# Fitting a minibinder to a Streptomyces hydrolase

A tryptophan sits in a hydrophobic patch on our target, a Streptomyces alpha/beta hydrolase, with charged side chains around the rim. What does such a surface ask of a helical, 93-residue minibinder?

Target sequence: MLRHVGTDDAARDLDILRAPLGERKLTYLGWSYGTSLGTSYAEQFPRRVRAMVLDGAIDPSLDWRQRVLSQSAGFRRSVDDYAERCKEIAGDRCPGRTPGEIRALIERLYQRAEREPLPVAEDSSYAEYGGMDATAVLDAVSMAMYTPEDRWEPLSEALWEADRGDATKLGALGDEEGTESEDTDTTEGEGQEDTSPGASEPPAVPADNGDAALTAVNCLDVPHPRSVRPYWDALAPADKAAGVYGTAGVTAELTCRDWPSGERRPHKVAAEGVPPVLVVGTTGDPSTPYAEAVSLAEQFPAGMLLTYEGLGHTAYGRGDACVTAKVDAYLVKLERVAPGATC

Starting binder: MKEKQKRAYRRVYRYATIATDFAMAAKFDLRKNPDDDEIRKEAEEELEVFEEIYEFQRKKAEKLKKSGVDVKELEKRLKKFKKLLDFLKELLK

The predicted pose of the binder on its target:
């Protein structure tokens, strides 16, 4: 069952959905994982693509170790960017006076959490685990790298408080599911059940299986070793490349060893006949590093690359007029993006 | 070279922590599936790897100790890992 929910299966489901909607050719915009889905669709159904934008690119040619190294280096670079720009963004609320002091603070929190979880308030989601362990600390810092404009100021306060023995705010930043509004908005059922569009065609799939499905897809998209030794052997190269971000990345991949092999293997894009695909790469992207966007664009026949010189994860829809104009012109009018185009 | 010793200390501590996490994953699988012959065989093979890791990290900790570094917390971490390996051996009997 689990081995049949990979990216290639999701792309076939997307094509099945396209036909009943009366769409002869797909116009597609994908972010992050959606770039893997889009790539798979273009490979399986190249002549059914009208236009495709892939923003925050994932390079399908990487094996599990190369993916870990790429992403870990991206997160490390983004944390360095945070440290360098903290005074500009957070001013006096910055938790250190210099970039070196900020990096040292984060490392100190990690080391303390290795010994004993960092304390949190009783109403924290981390209270039941005894606090924030080292993995939770790095996850919270890493999650803040996705949207610098929203997260770097609160991160600065959270780091300052965590260093002084209260990791409650740091835990709250790491809790991406702290938006109880999704599930408490089932109170929408009271007013909206009377207007009941949901009663017309509810999916057979449980509403909240998204996290398990996303984990399954991530583990199935590339083969993972079952034994411990390959993961252990990967630690030293990862440590050299990205420090604690590297070793944490390798450790996180161990969870995939128990997943069955999926259909996908590391491969170059094979999408003969696809129209020009537009890849958008952000130079400071933490989780889908710019180099993967360059590589993905080069792998597509007639692939196009738009470079966004900026921070954070993805570019389209984040308010940049240059990115918006070029992506919209391509999606609406099929206007090509010139080689070396930069926003 | 206090900074070089500090980096070596932190690396041994972190690797011992990671190795403990790997061994905990093996313990969880074995406890969840105590009579599964394949899981038991995998745990036996992994235990050999964990024992190699333990000896390697223990030797690194001894080298730091001989160079004058206080390794009490590091030895405590390695002892925790060793206790887990002994527990895995008992589960596999």
């Amino acid at each position: 069952m689990l081995r049949h929910v990979g990216t290639d299966d999701a792309a076939r489901d997307l094509d099945i959905l396209r036909a009943p909607l009366g769409e002869r050719k797909l116009t597609y915009l994908g972010w992050s994982y959606g770039t893997s889905l889009g790539t798979s669709y273009a490979e399986q159904f190249p002549r059914r693509v009208r236009a495709m934008v892939l923003d925050g690119a994932i390079d399908p040619s990487l094996d599990w170790r190369q993916r870990v190294l790429s992403q870990s280096a991206g997160f490390r670079r983004s944390v360095d960017d945070y440290a360098e720009r903290c005074k500009e963004i957070a001013g006096d609320r910055c938790p250190g006076r210099t970039p070196g002091e900020i990096r040292a603070l984060i490392e100190r929190l990690y080391q303390r959490a290795e010994r004993e979880p960092l304390p949190v308030a009783e109403d924290s989601s981390y209270a039941e685990y005894g606090g924030m362990d080292a993995t939770a600390v790095l996850d919270a810092v890493s999650m803040a790298m996705y949207t610098p404009e929203d997260r770097w100021e609160p991160l600065s306060e959270a780091l300052w408080e965590a260093d002084r023995g209260d990791a409650t705010k740091l835990g709250a930043l790491g809790d991406e599911e702290g938006t109880e509004s999704e599930d408490t908005d089932t109170t929408e059922g009271e007013g909206q059940e009377d207007t009941s569009p949901g009663a017309s065609e509810p999916p057979a799939v449980p509403a909240d299986n998204g996290d398990a499905a996303l984990t399954a897809v991530n583990c199935l998209d590339v083969p993972h070793p079952r034994s411990v030794r390959p993961y252990w052997d990967a630690l030293a190269p990862a440590d050299k490349a990205a420090g604690v971000y590297g070793t944490a990345g390798v450790t996180a991949e161990l969870t995939c060893r128990d997943w069955p092999s999926g259909e996908r293997r590391p491969h170059k894009v094979a999408a003969e006949g696809v129209p020009p695909v537009l890849v958008v790469g952000t130079t400071g992207d933490p989780s889908t590093p710019y180099a993967e966007a360059v590589s993905l664009a080069e792998q597509f026949p007639a692939g196009m690359l738009l470079t966004y010189e900026g921070l954070g994860h993805t570019a389209y829809g984040r308010g940049d007029a240059c990115v918006t104009a070029k992506v919209d012109a391509y999606l609406v009018k099929l206007e090509r993006v010139a080689p070396g185009a930069t926003c | 070279m206090k900074e070089k010793q500090k980096r070596a200390y932190r690396r041994v501590y972190r690797y011992a922590t990671i190795a403990t996490d790997f061994a905990m994953a093996a313990k969880f699988d074995l406890r969840k599936n105590p009579d599964d012959d394949e899981i038991r065989k995998e745990a036996e093979e992994e235990l050999e790897v964990f024992e190699e890791i333990y000896e390697f990290q223990r030797k690194k900790a001894e080298k730091l100790k001989k160079s004058g570094v206080d390794v009490k917390e590091l030895e405590k971490r390695l002892k925790k890992f060793k206790k887990l390996l002994d527990f895995l051996k008992e589960l596999l009997k």

All structures and changes in binding described here are computed predictions, unconfirmed by measurement.

The binder's first helix sets Tyr15, Ala19 and Phe22 against that tryptophan, target Trp232, while its second helix runs past target Val228 and Arg229. Residues numbered above 100 always belong to the target. Each design makes one swap in the best binder so far, the incumbent.

## 1. Glu46→Tyr

What happens when a glutamate on the second helix becomes aromatic? Glu46→Tyr is predicted to impair binding. The glutamate rests against target Val228 and forms a salt bridge with Arg257. Tyrosine keeps Val228, hydrogen-bonds to its backbone and reaches Ser227, but the bridge disappears, as does the one from binder Glu52 to Arg229. The lost charge pairing probably outweighs the gains.

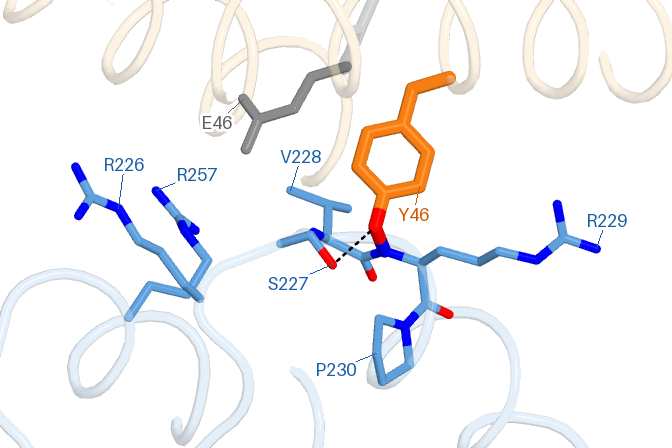
Glu46→Tyr, with the old side chain gray, the new one orange, and target residues including Ser227, Val228 and Arg257 blue. Here and below, any dashes link polar atoms that lie close in one sampled model; the text counts only contacts that most of the models share.

## 2. Glu46→Lys

And if the same position turns positive? Glu46→Lys comes out far behind in the prediction. Lysine still meets target Val228, but now holds a like charge near Arg257. Replacing attraction with repulsion plausibly explains why this costs more than tyrosine.

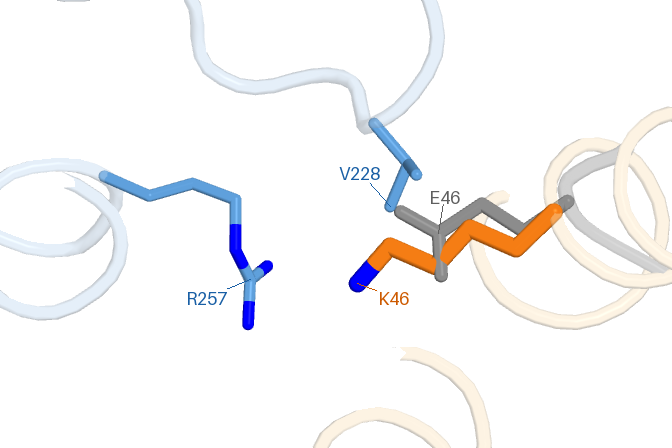
Glu46→Lys beside target Val228 and Arg257, with the old binder laid onto the new pose.

## 3. Thr20→Ile

How does a more hydrophobic residue fare in the first helix? Thr20→Ile is predicted to improve binding, and this design becomes the incumbent. Neither side chain steadily touches the target, but binder Tyr15 gains contact with Thr247 and a hydrogen bond to the Leu235 backbone. Isoleucine suits helices better than threonine, so the benefit may be indirect.

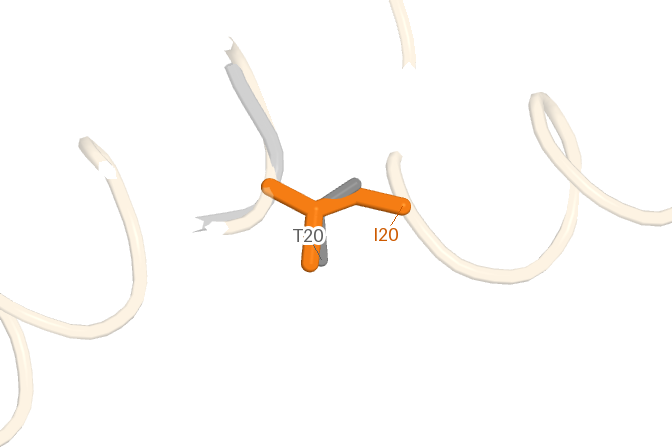
Thr20→Ile, with no target residue near enough to draw.

## 4. Thr17→Lys

What about a lysine one turn earlier? The predicted effect of Thr17→Lys is negative. Threonine grazes target Glu114, whereas lysine finds no lasting partner despite its complementary charge. Binder Arg14 also loses contact with Tyr110, which may contribute.

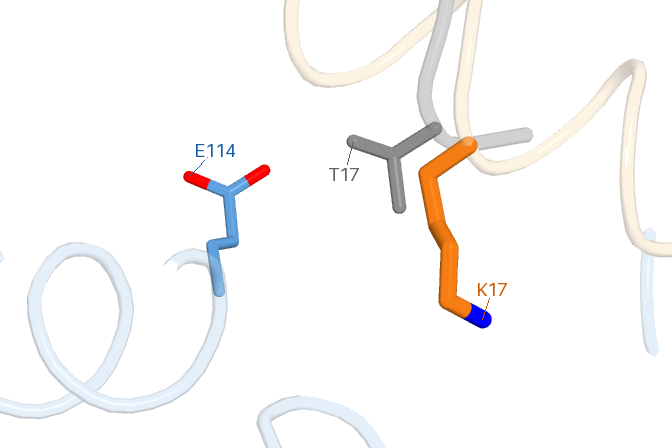
Thr17→Lys near target Glu114.

## 5. Arg14→Val

Suppose a long, charged residue on the first helix becomes short and branched: what follows? Arg14→Val is predicted to be strongly deleterious. Arginine lies against target Tyr110 and Val244 and pairs with Asp239, while valine merely brushes Glu114. Binder Tyr15 also loses its hydrogen bonds to Leu235 and Asp239. Both reach and charge appear to matter here.

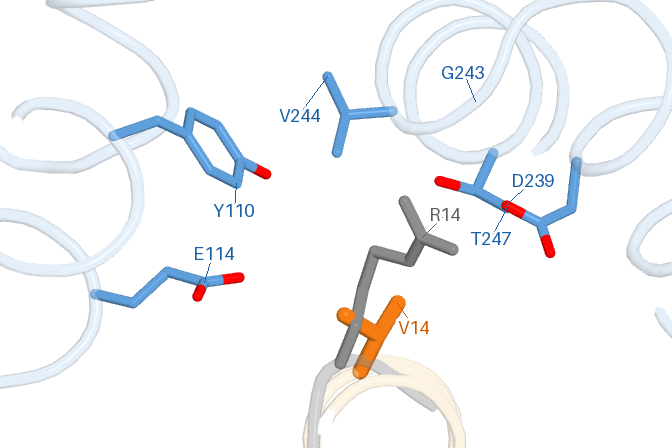
Arg14→Val among target residues including Tyr110, Glu114, Asp239 and Val244.

## 6. Arg11→Phe

What does an aromatic ring do one turn before that? Arg11→Phe is far inferior by the score. The salt bridge to target Asp239 vanishes, phenylalanine makes no stable contact, and binder Tyr15 loses its hydrogen bond to the same aspartate. This acidic spot seems to prefer positive, polar neighbours.

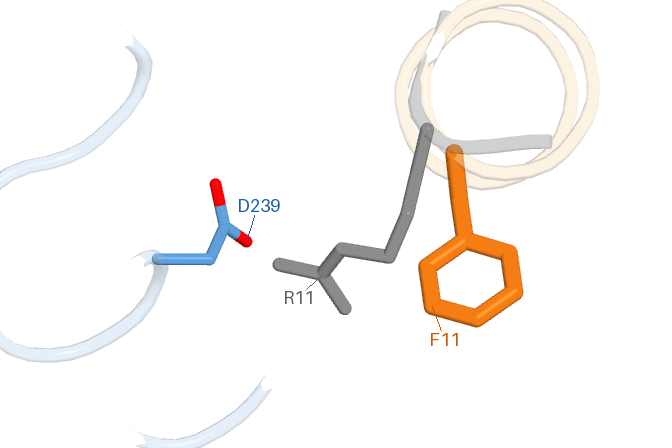
Arg11→Phe near target Asp239.

## 7. Phe50→Met

How does a flexible chain compare with a ring on the second helix? Phe50→Met comes out behind in the prediction. Phenylalanine leans on target Val228, a contact methionine fails to hold. Both are hydrophobic, so the ring's shape is probably what counts.

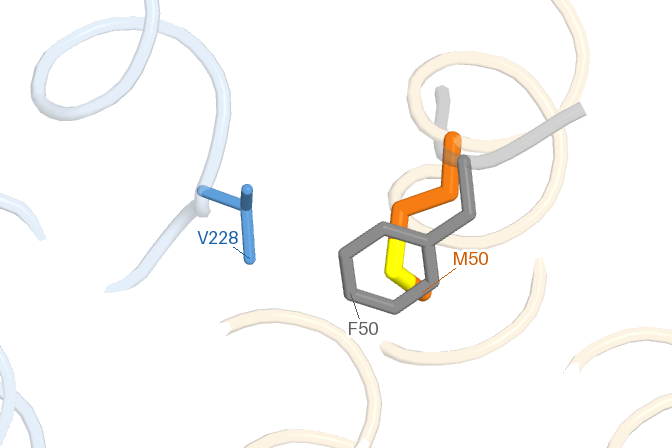
Phe50→Met near target Val228.

## 8. Glu46→Asp

What if the acid at position 46 is one carbon shorter? Glu46→Asp is superior by the score and joins Ile20 in the incumbent. Aspartate keeps the Val228 contact and the Arg257 salt bridge, and adds a hydrogen bond to the target's Val228 backbone. Tyrosine also bonds to that backbone, so the advantage seems to lie in having bond and charge together. Binder Tyr15 meanwhile gives up its Leu235 hydrogen bond and Thr247 contact.

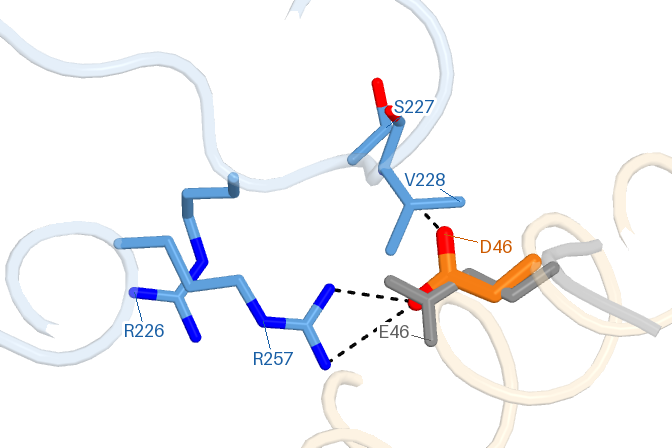
Glu46→Asp with target Arg226, Ser227, Val228 and Arg257.

## 9. Ala43→Ile

What comes of extra bulk a turn away on the second helix? Ala43→Ile is predicted to be neutral, so the incumbent stays. Neither residue engages the target consistently, and the other contacts are unchanged.

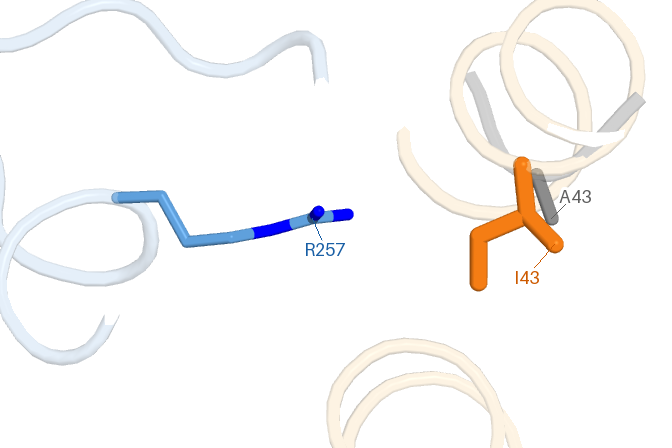
Ala43→Ile near target Arg257.

## 10. Arg11→Lys

How does a different positive residue fare at position 11? Arg11→Lys comes out about level in the prediction and is not kept. In this incumbent, arginine only skims target Asp239, and lysine does likewise. Set beside the phenylalanine result, this suggests that charge matters more here than a particular salt bridge.

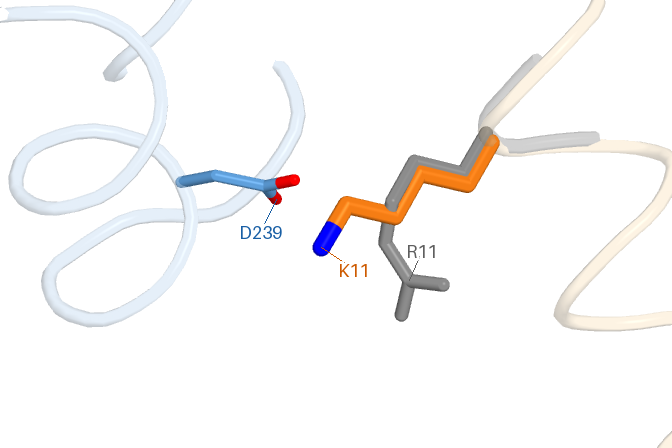
Arg11→Lys near target Asp239.

## 11. Tyr13→Ala

What follows from trimming a first-helix tyrosine to a methyl group? Tyr13→Ala is predicted to impair binding. The ring lies across target Glu114 and Arg115, while alanine scarcely reaches Glu114. Binder Arg77, on the third helix, also trades its hydrogen bond to the Glu114 backbone for simple contact. Lost surface coverage is the likely cost.

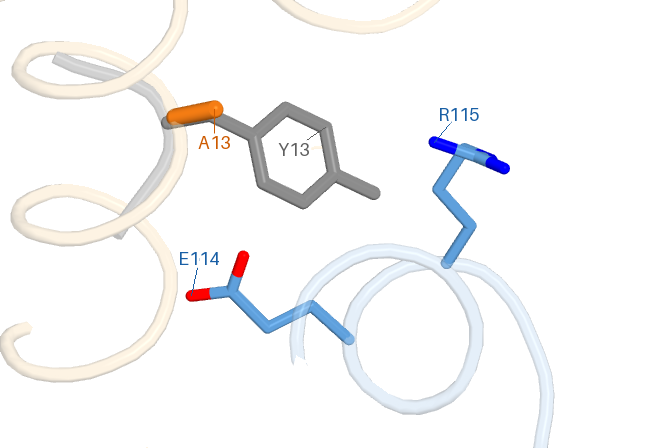
Tyr13→Ala with target Glu114 and Arg115.

## 12. Glu38→Arg

What does reversing a charge early in the second helix do? The predicted effect of Glu38→Arg is negligible, and the incumbent stands. Glutamate has no regular partner, and arginine sits near the like-charged target Arg226. New contacts from binder Tyr15 and Glu73 may compensate, or water may screen the repulsion.

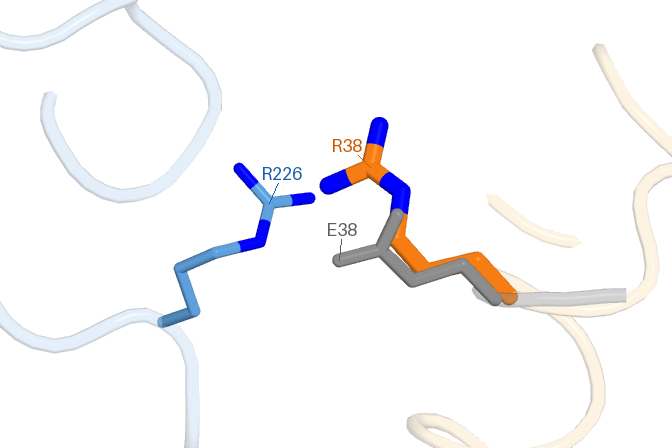
Glu38→Arg near target Arg226.

## 13. Ala25→Tyr

And if a first-helix alanine grows into a large ring? Ala25→Tyr is about equal by the score and is not carried forward. Alanine lightly touches target Leu254 and Arg257, while tyrosine settles against Leu254 and Thr255. The contacts do not explain why the fuller fit earns nothing.

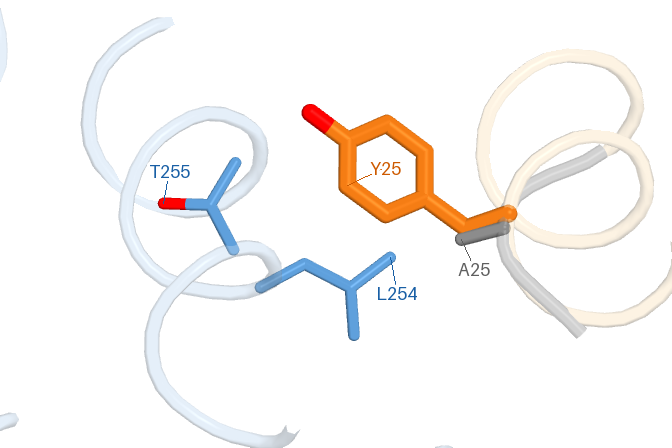
Ala25→Tyr with target Leu254 and Thr255.

## 14. Arg14→Val

How does valine at position 14 fare with Asp46 present? Arg14→Val again comes out far behind in the prediction. Contacts with target Tyr110, Val244 and Asp239 give way to a glancing touch on Glu114, and binder Tyr15 loses its bond to Asp239. A new salt bridge from binder Arg10 to Glu114 apparently cannot compensate.

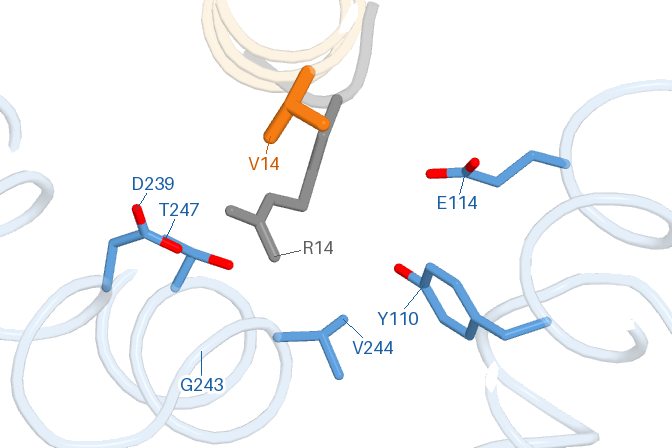
Arg14→Val with target residues including Tyr110, Glu114, Asp239 and Val244.

## 15. Ala19→Ile

What about a larger hydrophobic residue midway along the first helix? Ala19→Ile is predicted to be deleterious. Both side chains sit against target Trp232, so the contacts alone give no reason. Perhaps the branched chain crowds a space that fits a methyl group.

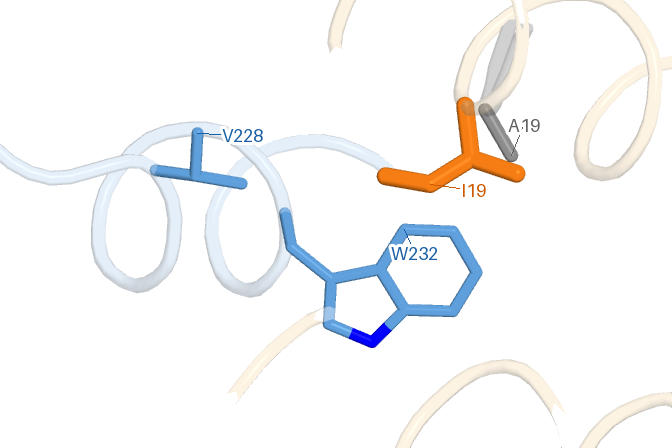
Ala19→Ile with target Val228 and Trp232.

## 16. Phe28→Ala

What happens when a ring is removed late in the first helix? Phe28→Ala is predicted to be neutral, leaving the incumbent in place. Neither residue holds a target contact, which probably accounts for the indifference.

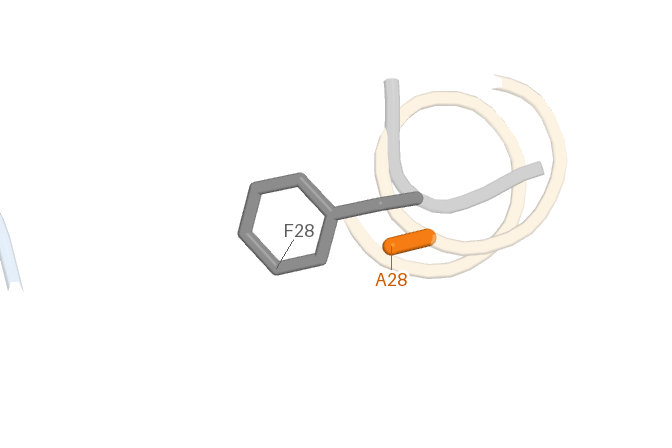
Phe28→Ala, with no target residue near enough to draw.

## What the target wants

The best design carries Thr20→Ile and Glu46→Asp. It comes out far ahead of the start in the prediction, and its interface is modelled with confidence.

Final binder: MKEKQKRAYRRVYRYATIAIDFAMAAKFDLRKNPDDDEIRKEAEEDLEVFEEIYEFQRKKAEKLKKSGVDVKELEKRLKKFKKLLDFLKELLK

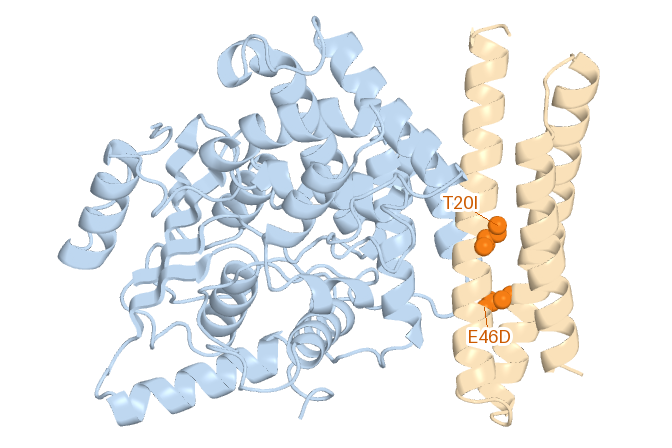
The final complex, with the target pale blue, the binder pale orange, and the changed side chains Ile20 and Asp46 as orange spheres.

The predictions favor a hydrophobic centre with matched charges around it. Binder Tyr15, Ile18, Ala19, Phe22 and Ile53 surround target Trp232. Of these, only position 19 is tested, and it prefers alanine to isoleucine. Rings are favored at position 50, against target Val228, and at position 13, across Glu114 and Arg115.

At the rim, the predictions favor arginine at binder position 14 and a positive residue at 11, both near target Asp239. Position 46 does best with a short acid that meets both Arg257 and the Val228 backbone. Away from direct contact, isoleucine is preferred to threonine at 20.

The swaps to avoid most are those that put hydrophobic residues in place of the positive charges near Asp239, or a positive charge at 46. Lysine at 17 is also disfavored, while the swaps tried at 25, 28, 38 and 43 make little predicted difference.